# Designing a minibinder for a DUF1493 family protein

The target is a DUF1493 family protein from Burkholderiaceae.

Target sequence: MTDATLAAVTAFIRQSTGLPEGQRISRTDSLERDLDLTGDEAFDFMEEFLTHFGIERGDYAFQRYFCEEGFSLLEILAMPFSRKLRLKYEKMPLTVGMLERAIESGAWETP

Starting binder: SEAEEVARTADLMIHRLERYAKQNRGDSRRRDLALLFVELIQQDPAAFIAAIDRNFGPILRGL

Predicted starting complex, target first:
Amino acid sequence: MTDATLAAVTAFIRQSTGLPEGQRISRTDSLERDLDLTGDEAFDFMEEFLTHFGIERGDYAFQRYFCEEGFSLLEILAMPFSRKLRLKYEKMPLTVGMLERAIESGAWETP
Amino acid sequence: SEAEEVARTADLMIHRLERYAKQNRGDSRRRDLALLFVELIQQDPAAFIAAIDRNFGPILRGL
């Protein structure tokens, strides 16, 4: 992966989300956890990203990476006691580096 | 290992509690409670889980 690809991804993120120039974007940043991109905004971002860079969707599924909206505090506290709830909320992180890889390969592939 | 599973579960709980706090930032009671839980889990995740189990385990297992 090249610095030019990272720069292109970074510029697209800032343009699409309005992240301030003072906030650094690293290859290891998670869109949800580190860049606070979630819900409908994350859905729209990914659709626009894949379209803009001409990336084949492959096995991309929004739900693999981003949580449903509306967290229950009780469900969070129950996670140690319920495999079902842990699996419901155990999402694969989607990082800036994964976006880079998709541009360079031309298709989304689950890591 | 059991320790690895506890750590992984704790990390997942912390992440979701932090999101809960952000989604509820207009409700200081809910926000502050969620952030308190994050702090307690970070200090000793096994102890936090044991305390929740002792006080609420049967109810939580029903979810």
């Amino acid at each position: 992966m090249t610095d030019a690809t990272l720069a292109a991804v970074t510029a697209f993120i800032r343009q699409s989300t309005g992240l301030p120039e003072g906030q650094r974007i690293s290859r290891t940043d998670s869109l949800e956890r580190d860049l606070d991109l979630t819900g409908d905004e994350a859905f729209d971002f990914m659709e626009e990203f894949l379209t803009h860079f001409g990336i084949e969707r492959g096995d991309y599924a929004f739900q693999r990476y981003f949580c449903e909206e509306g967290f229950s505090l009780l469900e969070i506290l129950a996670m140690p006691f319920s495999r079902k709830l842990r699996l419901k909320y155990e999402k694969m992180p989607l990082t800036v580096g994964m976006l880079e890889r998709a541009i360079e390969s031309g298709a989304w592939e689950t890591p | 290992s059991e320790a690895e599973e506890v750590a992984r579960t704790a990390d997942l709980m912390i992440h979701r509690l932090e999101r809960y706090a952000k989604q509820n930032r207009g409700d200081s009671r809910r926000r502050d409670l969620a952030l308190l839980f994050v702090e307690l889990i970070q200090q000793d995740p096994a102890a936090f889980i044991a305390a929740i189990d002792r006080n609420f385990g049967p109810i939580l297992r029903g979810l």

All structures and outcomes here are computed, so every statement about binding is a prediction rather than a measurement.

## Helices 1 and 3

The first mutant combines L12→W and D53→M. The binder's L12 packs against target M79, R86, Y89 and E90, while its D53 touches target F81. The pair is predicted to impair binding severely. No reliable pose emerges; tryptophan may be too bulky here, but either substitution could be responsible.

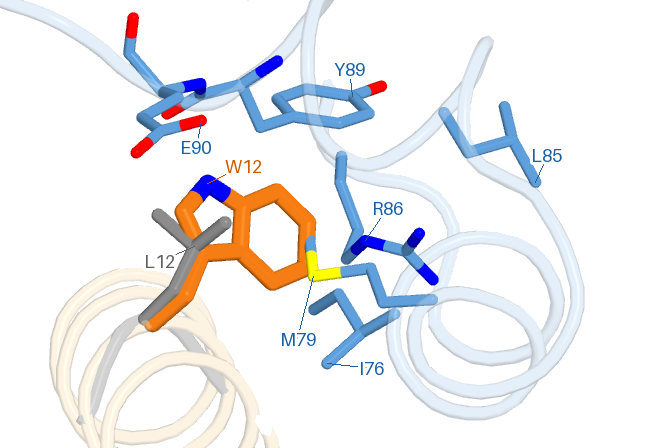
L12→W overlaid on the starting pose near target M79, R86 and Y89, with the old side chain gray, the new one orange and target residues blue. Here and below, any dashes link polar atoms that lie close in one sampled model; the description keeps to bonds found in a majority of the models.

Next come R16→L and I49→F. R16 forms a salt bridge with target E32, hydrogen-bonds to the Y89 backbone and lies among C67, F71, I76 and M79; I49 touches target P80 and F81. This mutant ranks higher and becomes the current lead. L16 keeps most of the hydrophobic contacts, F49 rests on P80, and binder R19 switches its salt bridge from D36 to E32. Leucine plausibly suits these greasy surroundings, though the two substitutions share the credit.

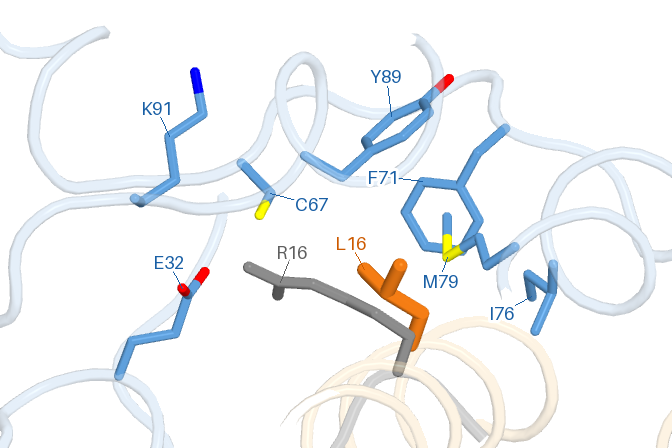
R16→L among target E32, F71, I76, M79 and Y89.

Y20→I replaces a tyrosine resting on target L73, and Q23→I a glutamine that only grazes target E69, G70 and F71. Predicted binding hardly moves. I20 reaches F71, S72, L73 and I76, but I23 finds no stable partner and binder H15 loses its hydrogen bond to E32, so gains and losses may cancel.

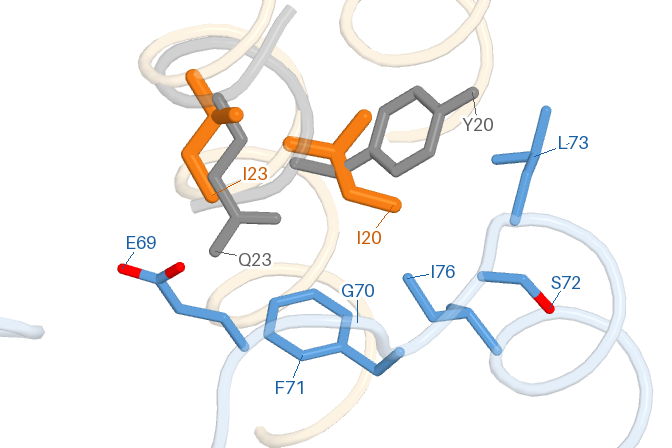
Y20→I and Q23→I beside target F71, L73 and I76.

T9→M and K22→N alter a threonine against target P80 and R86 and a lysine salt-bridged to target D36. Together they are expected to hurt. M9 reaches M79, but N22 makes no lasting contact and binder L12 loses R86 and Y89. The missing charge pair and crowding near L12 are both plausible causes.

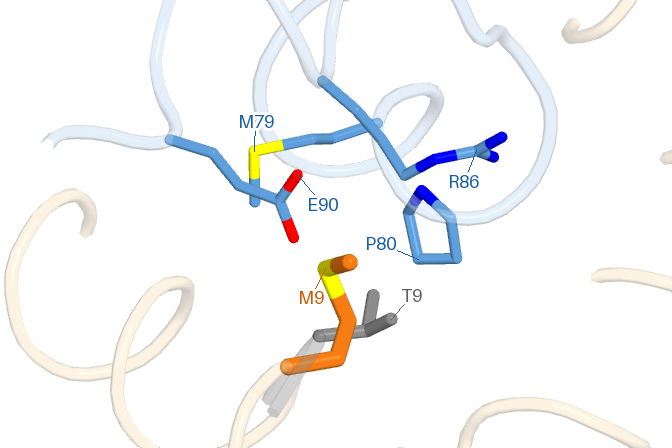
T9→M near target M79, P80 and R86.

## The middle of helix 1

H15 hydrogen-bonds to target E32 and touches R33, while L16 packs against target F71, I76, M79 and Y89. With H15→Y and L16→G, the design ranks about level with the current lead. Y15 preserves the hydrogen bond and adds F71, whereas G16 makes almost no contact. Tyrosine, along with new packing by binder T9 and M13, may compensate.

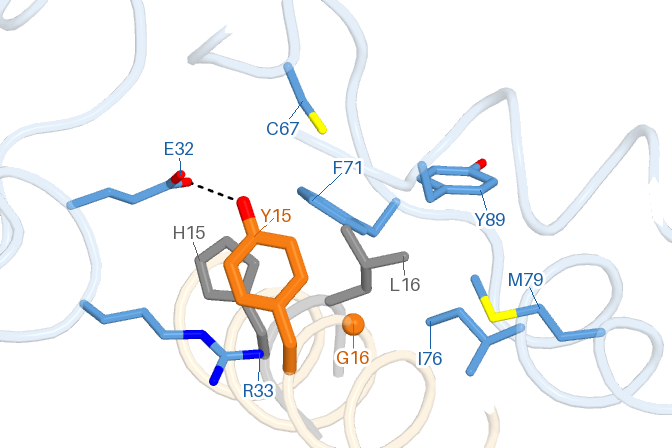
H15→Y and L16→G near target E32, R33, F71 and I76.

Pairing H15→Y with L16→H revisits the same contacts and also leaves predicted binding essentially unchanged. Y15 again bonds to E32, and H16 keeps leucine's partners while hydrogen-bonding to the target's Y89 backbone. Position 16 seems tolerant, at least alongside Y15.

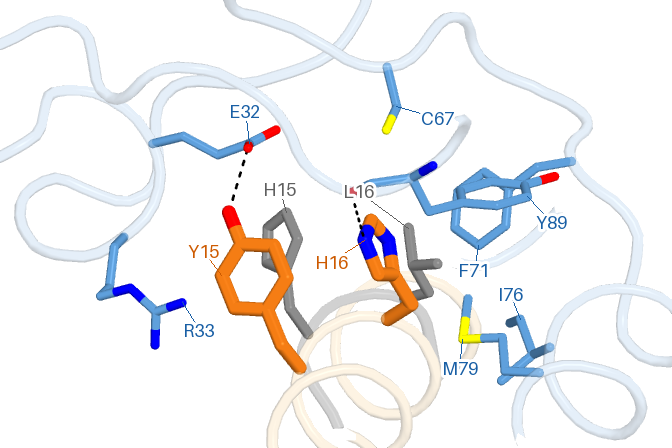
L16→H and H15→Y near target E32, F71 and Y89.

L17→I and Y20→N change the residues touching target I76 and L73, respectively. The pair is expected to make little difference. I17 still meets I76, and N20 trades packing for a hydrogen bond to the F71 backbone, perhaps an even exchange.

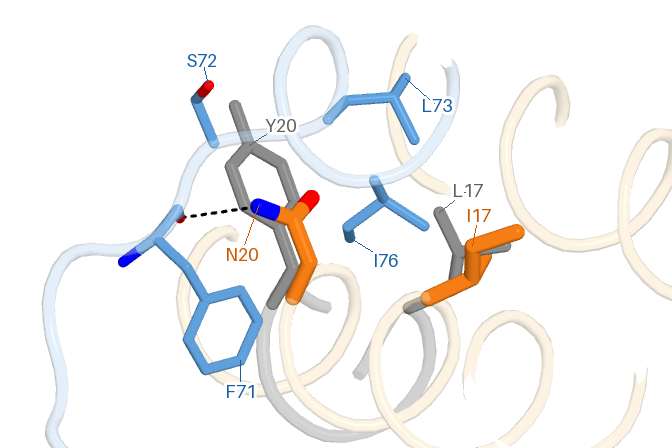
Y20→N and L17→I beside target F71, L73 and I76.

## Facing the target's E69–F81 stretch

Q23→R replaces the glutamine skimming target E69 through F71, and D53→R the aspartate on target F81. This combination is predicted to improve binding, and both arginines join the current lead. R23 hydrogen-bonds to the F71 backbone, while R53 still packs on F81. Longer reach and added positive charge near acidic E69 may help, though neither substitution is tested alone.

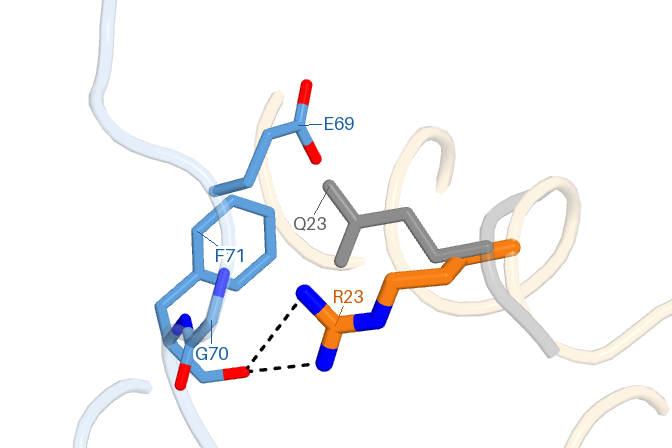
Q23→R beside target E69, G70 and F71.

In helix 3, I52→L alters a contact with target F81. The mutant ranks about the same. L52 keeps F81 and adds L77, suggesting that either branched side chain serves.

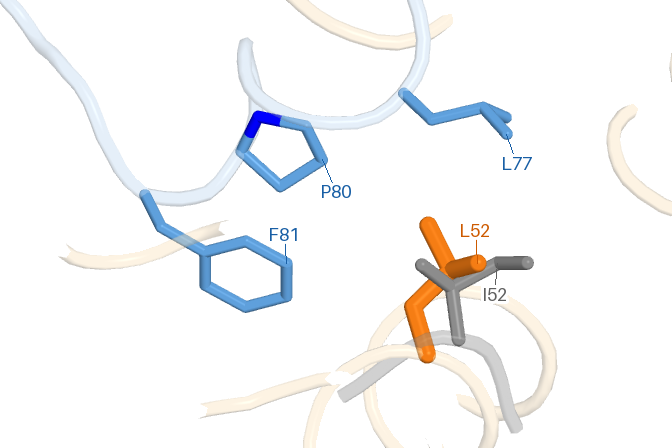
I52→L near target L77, P80 and F81.

T9→F accompanies Y20→I in the following mutant. In the current lead, T9 touches target M79, P80 and R86, and Y20 touches L73. Predicted binding is sharply diminished. F9 retains only R86, binder E5 loses its salt bridge to R86, and binder F49 leaves P80. I20 packs as it did in the earlier neutral mutant, so suspicion falls on the bulky ring at position 9.

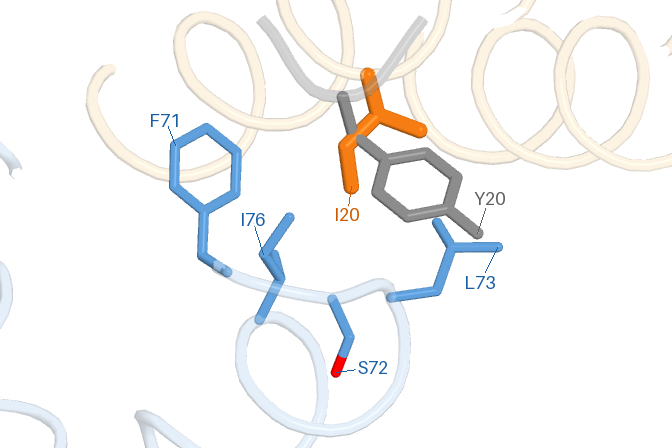
Y20→I against target F71, S72, L73 and I76.

Y20→M and L33→Q change two binder residues near target L73, which Y20 packs against and L33 only brushes. No real shift in binding is predicted. M20 spreads across F71, S72, L73 and I76, while Q33 stays peripheral. Broader contact at position 20 again brings no evident gain.

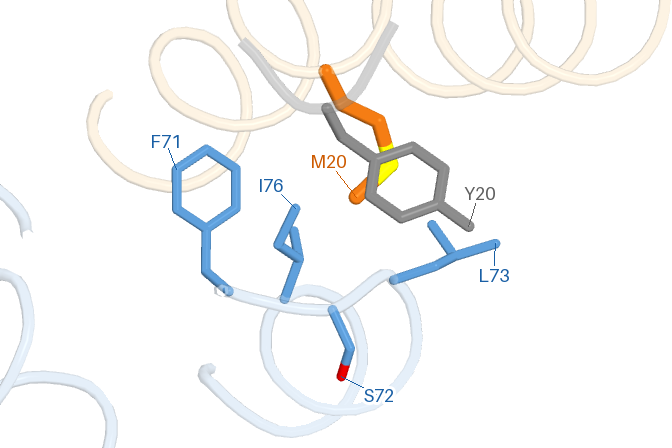
Y20→M alongside target F71, S72, L73 and I76.

## Around target E32, T38 and F71

R19→M removes an arginine that forms a salt bridge with target E32 and packs against T38 and F71. This single substitution is predicted to boost binding greatly and is carried into the current lead. M19 contacts E32, T38, C67 and F71; binder Y20 gains F71, and K22 adds a hydrogen bond to the D36 backbone. A flexible, uncharged chain apparently fits this partly hydrophobic site well enough to outweigh the lost salt bridge.

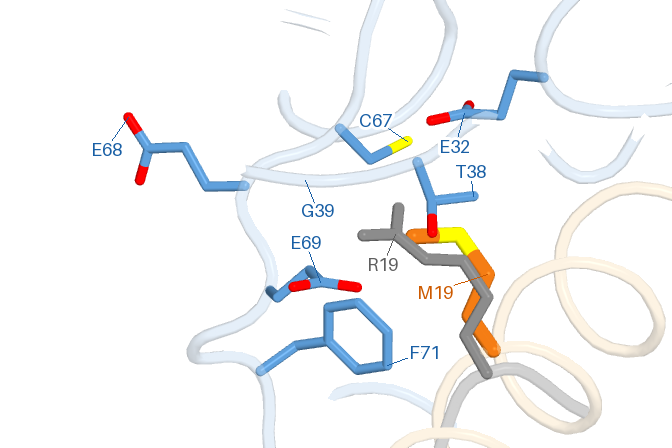
R19→M among target E32, T38, C67 and F71.

Y20→E puts an acid in place of the ring now lying on target F71 and L73. It ranks far lower. E20 scarcely reaches either, and binder R23 loses the hydrogen bond it now makes to the E69 backbone. Since neutral asparagine was tolerated in an earlier pair, negative charge beside this hydrophobic patch is the likely problem.

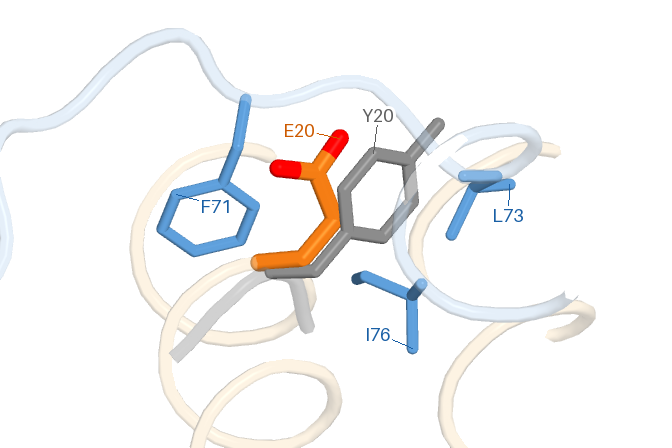
Y20→E near target F71, L73 and I76.

R8→K changes a residue that grazes target E90, and M19→Q the methionine among target E32, T38, C67 and F71. The pair is predicted to impair binding. K8 has no steady partner, and Q19 hydrogen-bonds to E32 but gives up C67. The E5–R86 and R23–E69 binder–target links also disappear. Polarity at position 19 may be costly, although K8 could contribute.

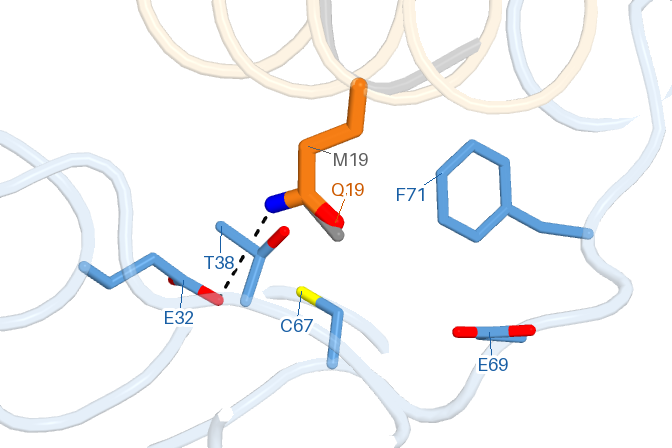
M19→Q near target E32, T38, C67 and F71.

## Along the binding face of helix 1

T9→V and L12→F modify neighbors: T9 sits on target P80 and R86, and L12 on M79, R86 and Y89. They are expected to hurt considerably. Both keep their partners and F12 adds E90, yet binder L16 loses C67 and Y89, and M19 loses T38. The larger ring may shift the helix, though valine's part cannot be separated.

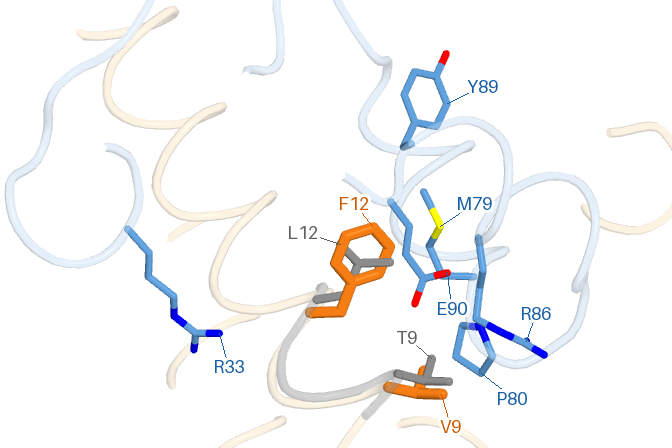
L12→F and T9→V near target M79, P80, R86 and Y89.

M19→F and K22→R replace the methionine between target E32 and F71 and the lysine bonded to target D36 and T38. A steep fall in binding is predicted. F19 exchanges E32 for E69, while R22 keeps the D36 salt bridge but loses the hydrogen bonds to T38 and the D36 backbone. Either larger side chain may be a poor fit.

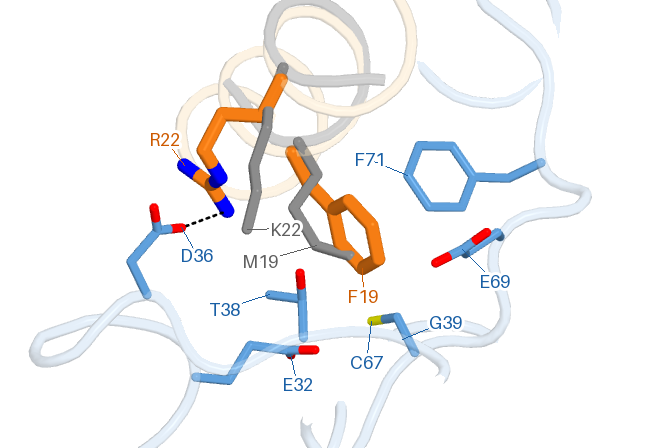
M19→F and K22→R near target E32, D36, T38 and F71.

H15→F swaps out the histidine that hydrogen-bonds to target E32 and packs on R33. On its own, it ranks far lower. F15 touches both residues but cannot form that bond, and binder K22 loses its hydrogen bonds to T38 and the D36 backbone. Tyrosine kept the E32 bond in both neutral mutants that carried it, which suggests the ring needs a polar group.

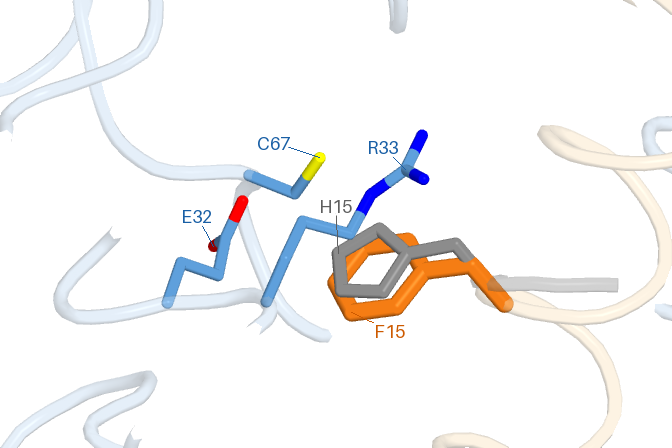
H15→F beside target E32, R33 and C67.

## What this target wants

The best design carries R16→L, R19→M, Q23→R, I49→F and D53→R, and ranks far higher than the start.

Final binder: SEAEEVARTADLMIHLLEMYAKRNRGDSRRRDLALLFVELIQQDPAAFFAAIRRNFGPILRGL

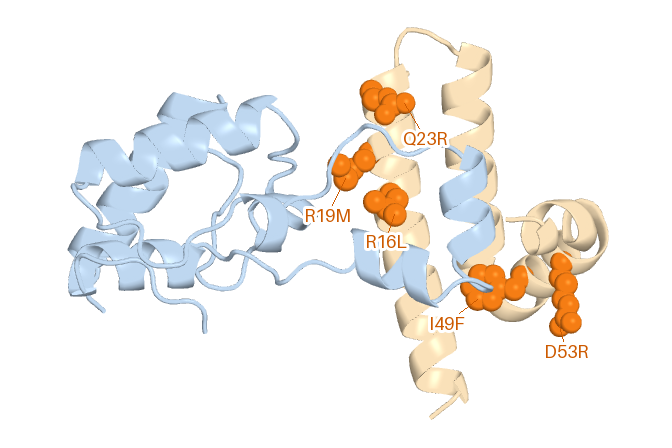
The final complex, with the target pale blue, the binder pale orange and side chains changed from the start as orange spheres.

The predictions favor an interface led by helix 1, with nonpolar L12, M13, L16 and L17 covering target I76, M79 and Y89. The clearest gain comes from a flexible, hydrophobic methionine at binder position 19, against target C67 and F71. Positions 16 and 20 appear more forgiving.

Around that core, the models favor a hydrogen-bonding ring at position 15 for target E32, lysine at 22 for D36 and T38, and arginine at 23 for the E69 loop. Binder E5 and D11 pair with target R86 and R33. Helix 3 supplies F48, F49, I52, R53 and L60 to cover the target's L77–F81 patch.

The predictions argue against glutamate at binder position 20 and phenylalanine at 15. With less certainty, because those substitutions come in pairs, they also disfavor bulkier residues at 9 and 12, glutamine or phenylalanine at 19, and replacing K22.